Student: The target is a tetratricopeptide repeat protein from Shewanella: MFKVYAFLVTLLLTLVTGHVNAASEYEQAIAAANEGNYKAAYQVASMLDNGRHVDEDKVAAIEWYTKSARMGYSQAQSMLGFKYAMGTGVEKDMKTAYAWFSVALSNGHEISEQYQQKAAKDLSAKELEVAKDMAEKWSAAYKVSKVD

The starting minibinder is: MSLFDDDDDDDYREYVREVLRATMDEESRREFLRIIASFENPDEAADFVQIRLWFLRPDDGSEPIDLGGFTEEEAEKLLKAFREELEELEERRQ

Computed backbone of the complex, before any changes:
């Protein structure tokens, strides 16, 4: 009788472990992101954005893209610019889009110069002045970290 | 695009060629392909392509193209197609 109960408990834990492995991908990415891994923060954002391993949540995805972008990941900075240009998960804001594309460019994401220029076409001269000021301040703040 | 049928690799190759045709010159195409090929995560490569498609959208007031998210399998097939096109482009370098 006790051996049968022990077997059933072991079998149940094995089945739960299978479920945890799927959710574990998402939780492992969060843990790595919280330790400063900017690509892991991007992976969390992508899972939320696309509903992989977790229910889709585009607003939460923006928060994780922002975390990755603030750590200096230029792909996240370019994606965040795109999200603000489209208004996906955030209210559309072409000044903010311009600024994030500029930050990506400052971190070596050279194709973002073209995206920056596209965003500028939707800005009045006054708005562009504001966006360039944001771009300058954010480019200084969100540089990719180097060992040296 | 509805061309992303899982069983038809030609759809992925044609999609890649359409994106590349929208790039103005051969050296820009090579650089775009090199960046895509450098991503280890296929989802990042697919995201990079999505942003490029937004850039190429005519500024005529039409709605932007939003392909939505790619499945992991679709992103892997896209990445494979881009790497194959890069190899072909490098082989034709004369």
């Amino acid at each position: 009788m006790f051996k049968v109960y022990a077997f059933l408990v072991t079998l149940l834990l094995t089945l739960v472990t299978g479920h945890v492995n799927a959710a574990s991908e998402y939780e492992q990415a969060i843990a790595a992101a919280n330790e400063g891994n900017y690509k892991a923060a991007y992976q969390v954002a992508s899972m939320l954005d696309n509903g992989r391993h977790v229910d889709e949540d585009k607003v939460a995805a923006i928060e994780w893209y922002t975390k990755s972008a603030r750590m200096g990941y230029s792909q996240a900075q370019s994606m965040l610019g795109f999200k603000y240009a489209m208004g996906t998960g955030v209210e559309k804001d072409m000044k903010t889009a311009y600024a994030w594309f500029s930050v990506a460019l400052s971190n070596g994401h050279e194709i973002s110069e073209q995206y920056q220029q596209k965003a500028a076409k939707d800005l009045s001269a006054k708005e562009l002045e504001v966006a360039k000021d944001m771009a300058e301040k954010w480019s200084a703040a969100y540089k990719v970290s180097k060992v040296d | 695009m509805s061309l992303f049928d899982d069983d038809d690799d030609d759809d992925y190759r044609e999609y890649v060629r359409e994106v590349l045709r929208a790039t103005m010159d051969e050296e820009s195409r090579r650089e775009f392909l090199r960046i895509i090929a450098s991503f280890e995560n296929p989802d990042e490569a697919a995201d990079f392509v999505q942003i490029r498609l937004w850039f190429l959208r005519p500024d005529d007031g039409s709605e932007p193209i939003d392909l939505g998210g790619f499945t992991e399998e679709e992103a892997e097939k896209l990445l494979k197609a881009f790497r194959e096109e890069l190899e072909e482009l490098e082989e034709r370098r004369q």

All structures and binding outcomes here come from computation, not measurement.

The first step combines p.Glu44Phe and p.Trp54Phe in the binder. What happens?

Tutor: Glu44 touches target Tyr42 and hydrogen-bonds to Tyr73, while Trp54 lies against target Phe82, Ala85, Phe101, Tyr115 and Lys118. Predicted binding is weaker, with no reliable placement of the binder. Either the lost hydrogen bond or the smaller ring could be responsible.

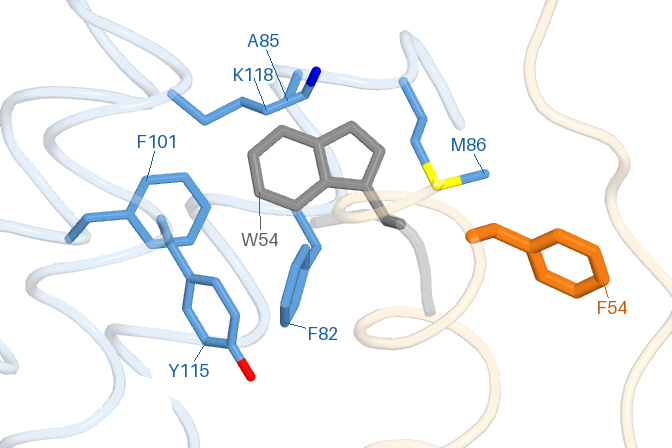
The change p.Trp54Phe near target Phe82, Phe101 and Tyr115, with the old side chain gray, the new one orange and target residues blue. Here and below, any dashes link polar atoms that lie close in one sampled model; the text goes by what most predictions agree on, which may be fewer bonds.

Student: What about p.Asp43Asn with p.Arg52Gln?

Tutor: Asp43 forms a salt bridge with the target's Arg52. The binder's own Arg52 touches target Ile111 and Tyr115 and hydrogen-bonds to Gln114. Predicted binding is about the same. The binder shifts, Asn43 still touches the target's arginine, and Gln52 hydrogen-bonds to Gln114 and Tyr115, so neutral polar groups seem adequate here.

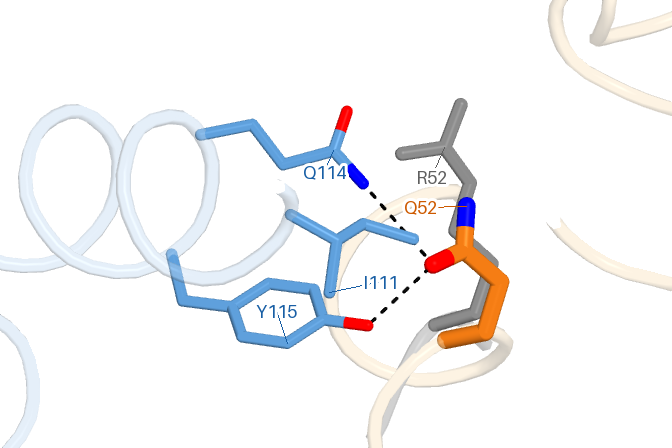
The change p.Arg52Gln beside target Ile111, Gln114 and Tyr115.

Student: And p.Ile51Pro, p.Trp54Phe, p.Phe55Val and p.Phe70Tyr together?

Tutor: Ile51 rests on target Ser78, Met79, Phe82 and Tyr115, sharing those rings with Trp54. Phe55 meets target Gln114, Tyr115 and Lys118, and Phe70's backbone hydrogen-bonds to target Arg52. The set is predicted to destabilize the complex, leaving its arrangement uncertain. Proline may disrupt the third helix, though the other changes could also contribute.

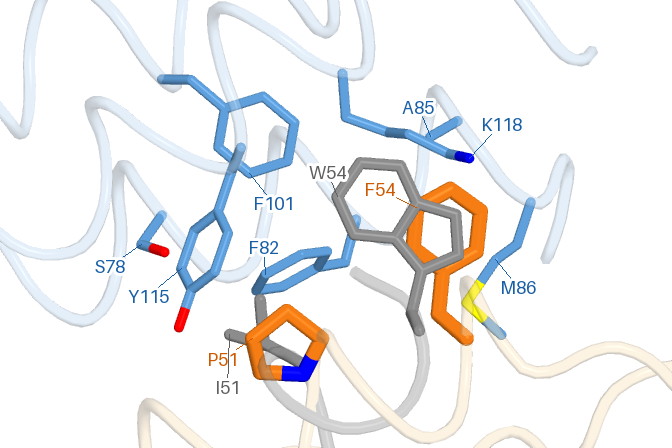
The changes p.Trp54Phe and p.Ile51Pro near target Ser78, Phe82 and Tyr115.

Student: What does p.Glu44Lys do alone?

Tutor: It reverses the charge beside target Tyr42 and Tyr73. By the model, this variant is less likely to bind, and it finds no dependable position. Lysine may suit these tyrosines poorly or be repelled by target Lys39.

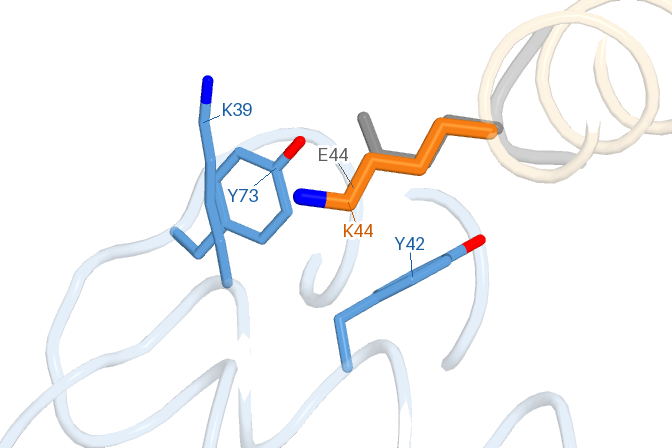
The change p.Glu44Lys, overlaid on the earlier pose, near target Lys39, Tyr42 and Tyr73.

Student: How about p.Asp47Tyr with p.Trp54Phe?

Tutor: Asp47 hydrogen-bonds to target Tyr42 and touches Met79; Trp54 covers the patch around target Phe82. The pair is predicted to weaken binding, and no clear docking emerges. Tyrosine may be too bulky, but p.Trp54Phe is never tested alone, so the cause stays open.

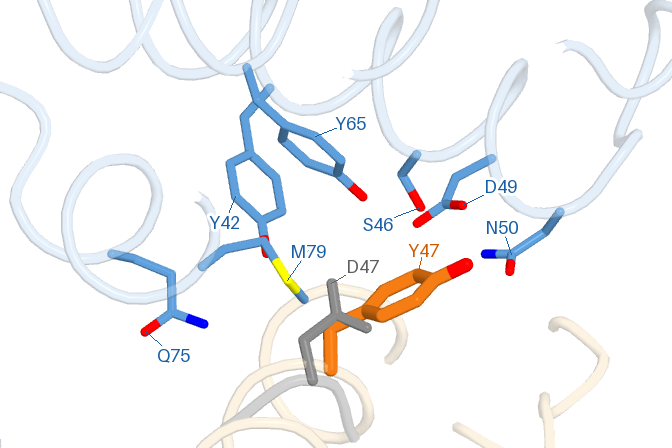
The change p.Asp47Tyr, overlaid on the earlier pose, near target Tyr42, Tyr65 and Met79.

Student: And p.Asp47Gln?

Tutor: This replaces the same aspartate, against target Tyr42 and Met79. Predicted binding is stronger, making this the best design so far. Gln47 keeps both contacts and adds a hydrogen bond to target Tyr65, although the binder shifts and its Phe39 leaves target Gln75. The longer, neutral amide probably reaches partners that aspartate cannot.

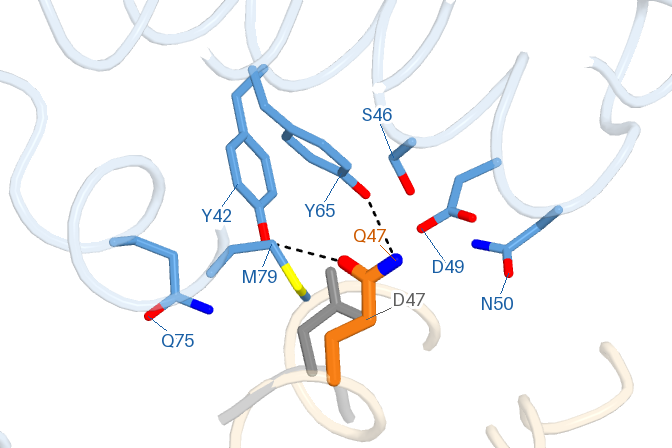
The change p.Asp47Gln among target Tyr42, Tyr65 and Met79.

Student: With Gln47 carried forward, what does p.Asn41Thr do?

Tutor: Asn41 sits in a loop with no consistent target contact. The change is predicted to destabilize the complex. Thr41 has no lasting partner either, while the binder moves and its Glu40 gains a hydrogen bond to target Gln43. These contacts don't explain the result.

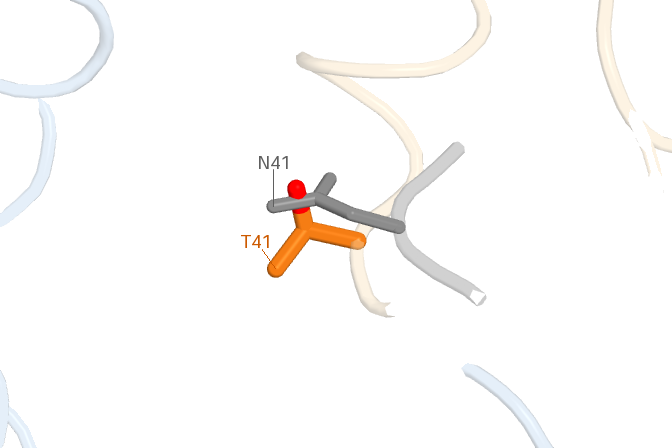
The change p.Asn41Thr, with no target residue close enough to draw.

Student: What about p.Gln50Ser?

Tutor: Gln50, on the third helix, leans on target Phe82. Predicted binding weakens. Serine still touches that ring, but binder Ile51 loses target Ser78, suggesting that the longer side chain helps seat the helix.

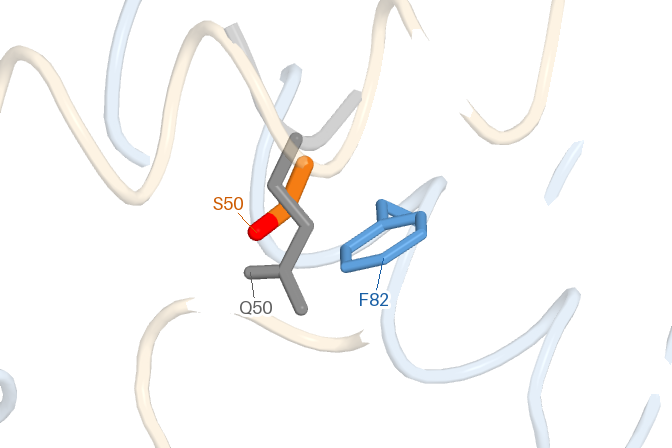
The change p.Gln50Ser beside target Phe82.

Student: And p.Phe55Trp?

Tutor: Phe55 lies against target Gln114, Tyr115 and Lys118. Predicted binding hardly changes, so phenylalanine stays. Tryptophan keeps Tyr115 and Lys118 but loses Gln114, while binder Gly69 gains a backbone hydrogen bond to target Arg52. Either aromatic ring seems to fit.

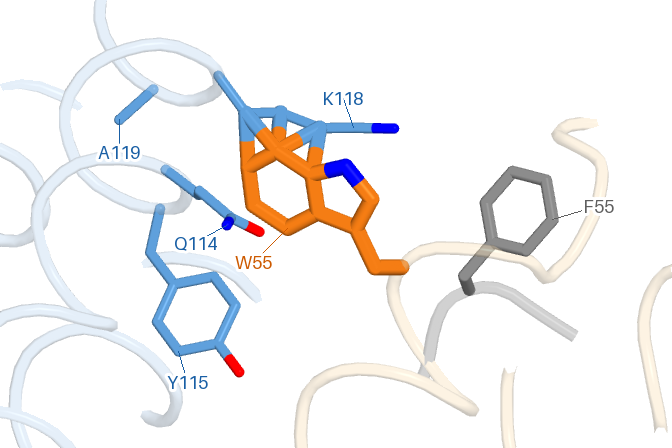
The change p.Phe55Trp near target Gln114, Tyr115 and Lys118, with the old binder overlaid on the new pose.

Student: What happens with p.Arg52Glu?

Tutor: The binder's Arg52 touches target Ile111 and Tyr115 and hydrogen-bonds to Gln114. Predicted binding is much weaker, with no trustworthy pose. Since glutamine was tolerated alongside p.Asp43Asn, gaining a negative charge probably matters more than losing arginine, perhaps because target Glu110 and Glu113 are on that face.

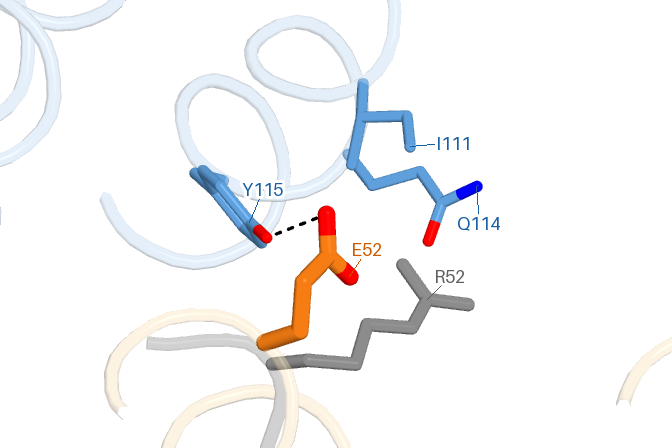
The change p.Arg52Glu beside target Ile111, Gln114 and Tyr115.

Student: Suppose we combine p.Glu44Gln, p.Phe48Leu, p.Arg52Leu and p.Phe55Arg?

Tutor: Glu44 touches target Tyr42, Phe48 and binder Arg52 touch target Ile111, and both Arg52 and Phe55 meet target Gln114 and Tyr115. The model finds this variant far less likely to bind and cannot place it reliably. Removing aromatic rings and a hydrogen-bonding group may strip that patch of support, but no single change is isolated.

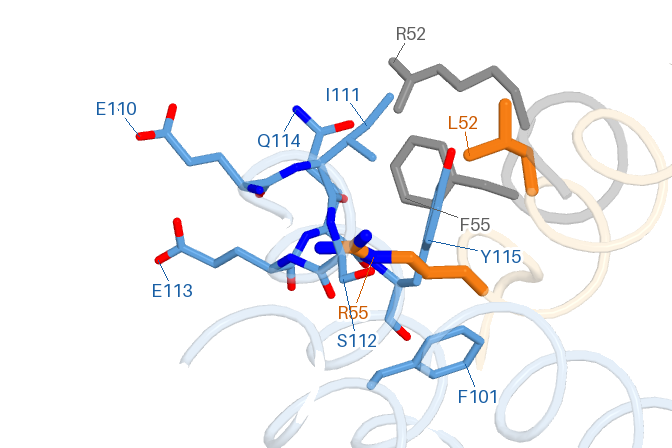
The changes p.Arg52Leu and p.Phe55Arg, overlaid on the earlier pose, near target Ile111, Gln114 and Tyr115.

Student: And p.Gln47Ser, p.Phe48Leu, p.Arg52Lys and p.Thr71Ala?

Tutor: Gln47 hydrogen-bonds to target Tyr42 and Tyr65, Phe48 and binder Arg52 share target Ile111, and Thr71 only grazes target Arg52. Together these changes are predicted to weaken binding greatly, leaving the docking unresolved. Serine may fall short of the tyrosines, though the other changes confound that reading.

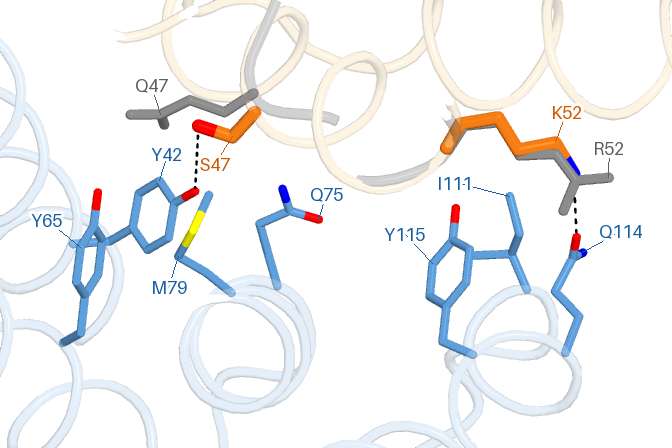
The changes p.Gln47Ser and p.Arg52Lys near target Tyr42, Tyr65, Ile111 and Tyr115.

Student: What about p.Glu44Asp with p.Ile51Arg?

Tutor: Glu44 rests on target Tyr42, and Ile51 on target Ser78, Met79, Phe82 and Tyr115. The pair is predicted to destabilize the complex severely, and no convincing arrangement appears. A long, charged arginine probably fits that largely nonpolar patch badly, though the shortening at 44 may contribute.

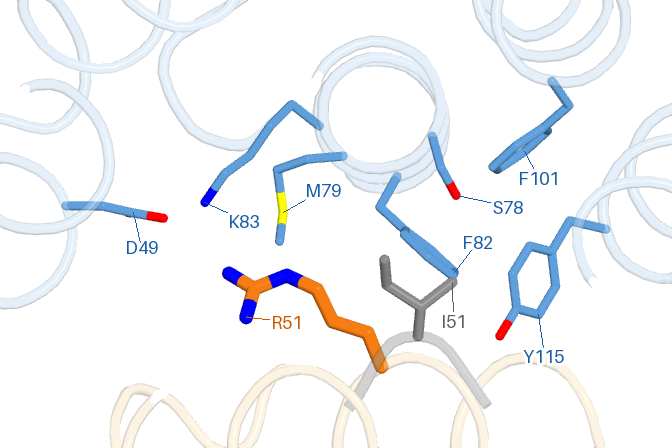
The change p.Ile51Arg among target Ser78, Met79, Phe82 and Tyr115.

Student: How do p.Phe48Gln and p.Thr71Tyr fare?

Tutor: Phe48 contacts target Ile111, while Thr71 brushes target Arg52. Predicted binding is weaker. The binder shifts and its Phe39 regains target Gln75, but Gln48 only skims target Tyr42, Gln75 and His109, and Tyr71 finds no regular partner. Lost hydrophobic packing at 48 is a plausible cause.

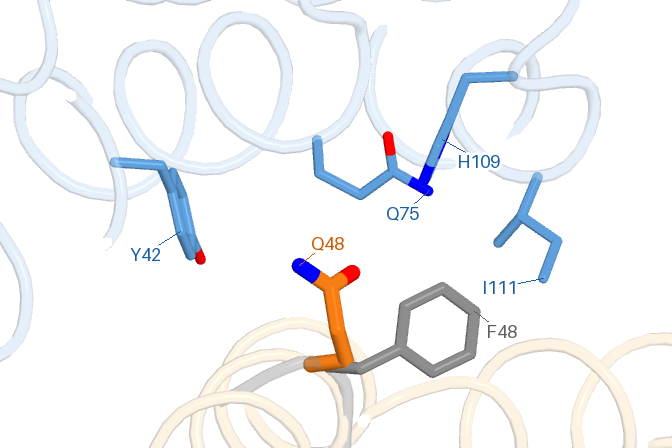
The change p.Phe48Gln near target Tyr42, Gln75, His109 and Ile111.

Student: And p.Ile51Glu alone?

Tutor: Ile51 nestles against target Ser78, Met79, Phe82 and Tyr115. By the model, the variant is much less likely to bind, with no settled position. Burying a charge is costly, which could explain both this result and the one with arginine.

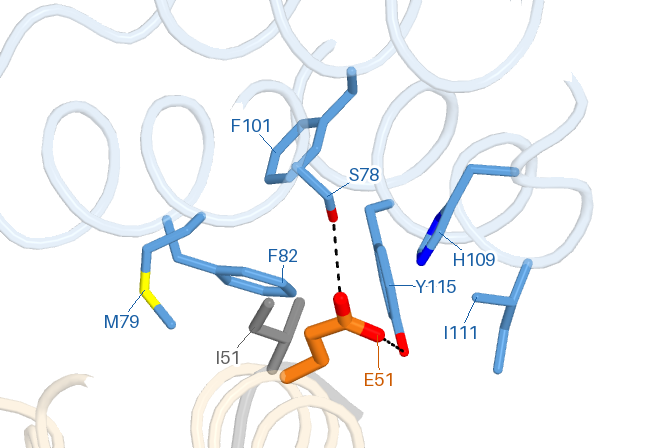
The change p.Ile51Glu among target Ser78, Met79, Phe82 and Tyr115.

Student: What about p.Arg52His with p.Trp54Arg?

Tutor: Binder Arg52 meets target Ile111, Gln114 and Tyr115, while Trp54 spans target Phe82, Ala85, Met86, Phe101, Tyr115 and Lys118. The pair is predicted to strengthen binding and becomes the best design so far. His52 lies against Tyr115 and hydrogen-bonds to it, and Arg54 keeps only Met86.

The binder shifts: its second helix brings Ser28 to target Gln114 and Ile35 to His109 and Ile111, while Gln47 loses its bond to Tyr42 and Ile51 leaves Ser78 and Tyr115. The new seating may explain the gain, but neither change can take sole credit.

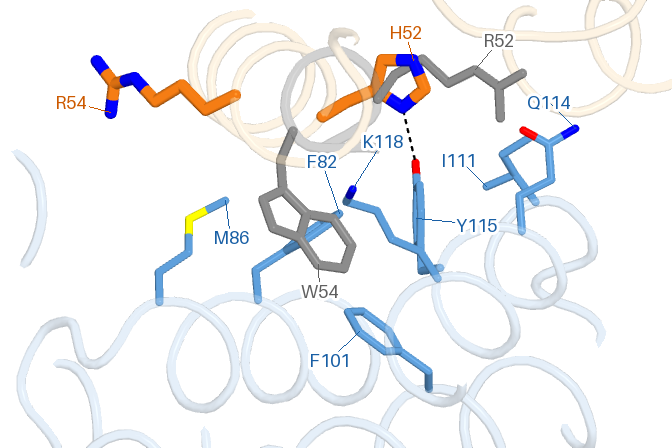
The changes p.Trp54Arg and p.Arg52His near target Phe82, Met86 and Tyr115.

Student: Keeping those, what do p.Glu31Ile, p.Asn41Thr, p.Ile51Ala and p.Leu89Ala do?

Tutor: Glu31 lies against target Glu110, Asn41 grazes target Gln43, Ile51 now touches target Met79, Phe82 and Met86, and Leu89 has no regular contact. This set is predicted to stabilize the complex, giving the best design so far. Ile31 stays against Glu110, Thr41 and Ala89 touch little or nothing, and Ala51 keeps Met79 and Phe82.

Binder Glu40 gains a salt bridge with target Lys39, and Ile35 a backbone hydrogen bond to target Gln75. Gln47 trades bonds to target Asp49 and Asn50 for the Ser46 backbone, and Ser28 lets go of Gln114. Less repulsion from Glu110 and a closer fit with alanine may both help, though neither is tested separately.

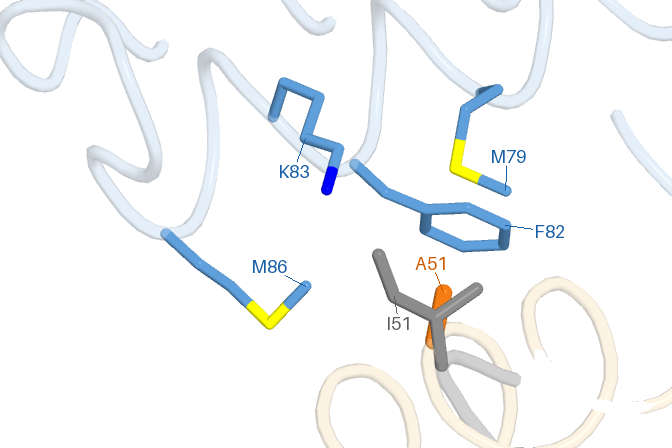
The change p.Ile51Ala near target Met79, Phe82 and Met86.

Student: On that design, what does p.Glu44Gln do?

Tutor: Glu44 still rests on target Tyr42. Predicted binding is essentially unchanged, so glutamate stays. Gln44 keeps Tyr42 and hydrogen-bonds to target Gln43, perhaps offsetting binder Glu40's lost salt bridge with target Lys39.

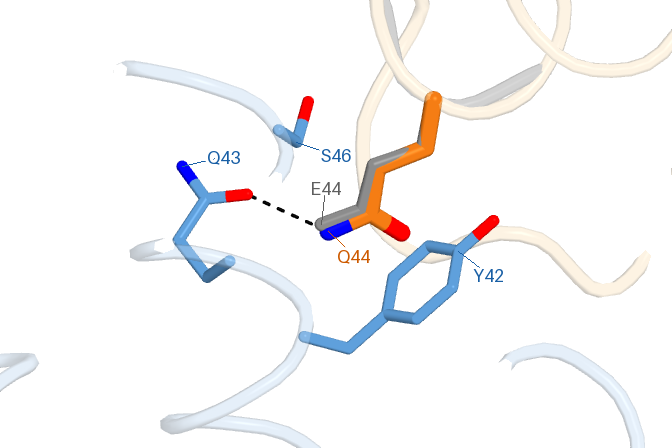
The change p.Glu44Gln near target Tyr42, Gln43 and Ser46.

Student: Which design is best overall?

Tutor: The one carrying p.Glu31Ile, p.Asn41Thr, p.Asp47Gln, p.Ile51Ala, p.Arg52His, p.Trp54Arg and p.Leu89Ala. Its predicted binding is far stronger than at the start, and its interface is modelled with confidence. Its sequence is: MSLFDDDDDDDYREYVREVLRATMDEESRRIFLRIIASFETPDEAAQFVQAHLRFLRPDDGSEPIDLGGFTEEEAEKLLKAFREELEEAEERRQ

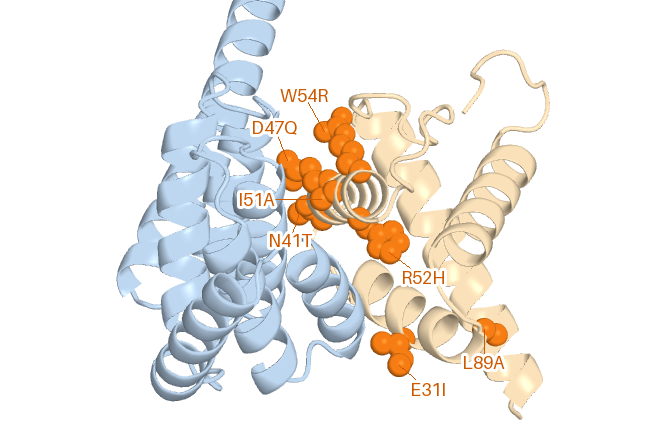
The final complex, with the target pale blue, the binder pale orange and side chains differing from the start as orange spheres.

Student: So what does this target want from a binder?

Tutor: The predictions favor aromatic rings at binder positions 48 and 55. Phe48 ends up on target Ser78, Met79, Phe82, His109 and Tyr115, and Phe55 takes over much of Trp54's original patch, including Phe101, with Arg54 beside Met86. Nonpolar residues suit 51, against target Met79 and Phe82, and 35, against His109 and Ile111.

Around that core, they favor glutamine at 47 near target Ser46 and Asn50, glutamine over serine at 50, a hydrogen-bonding side chain such as histidine at 52, and glutamate or glutamine at 44. Binder Glu40 and Asp43 pair with target Lys39 and Arg52, respectively.

The predictions argue against glutamate at 51 or 52 and lysine at 44. On weaker evidence from combined changes, they also disfavor proline or arginine at 51, losing the rings at 48 or 55, and an acid at 31 facing target Glu110.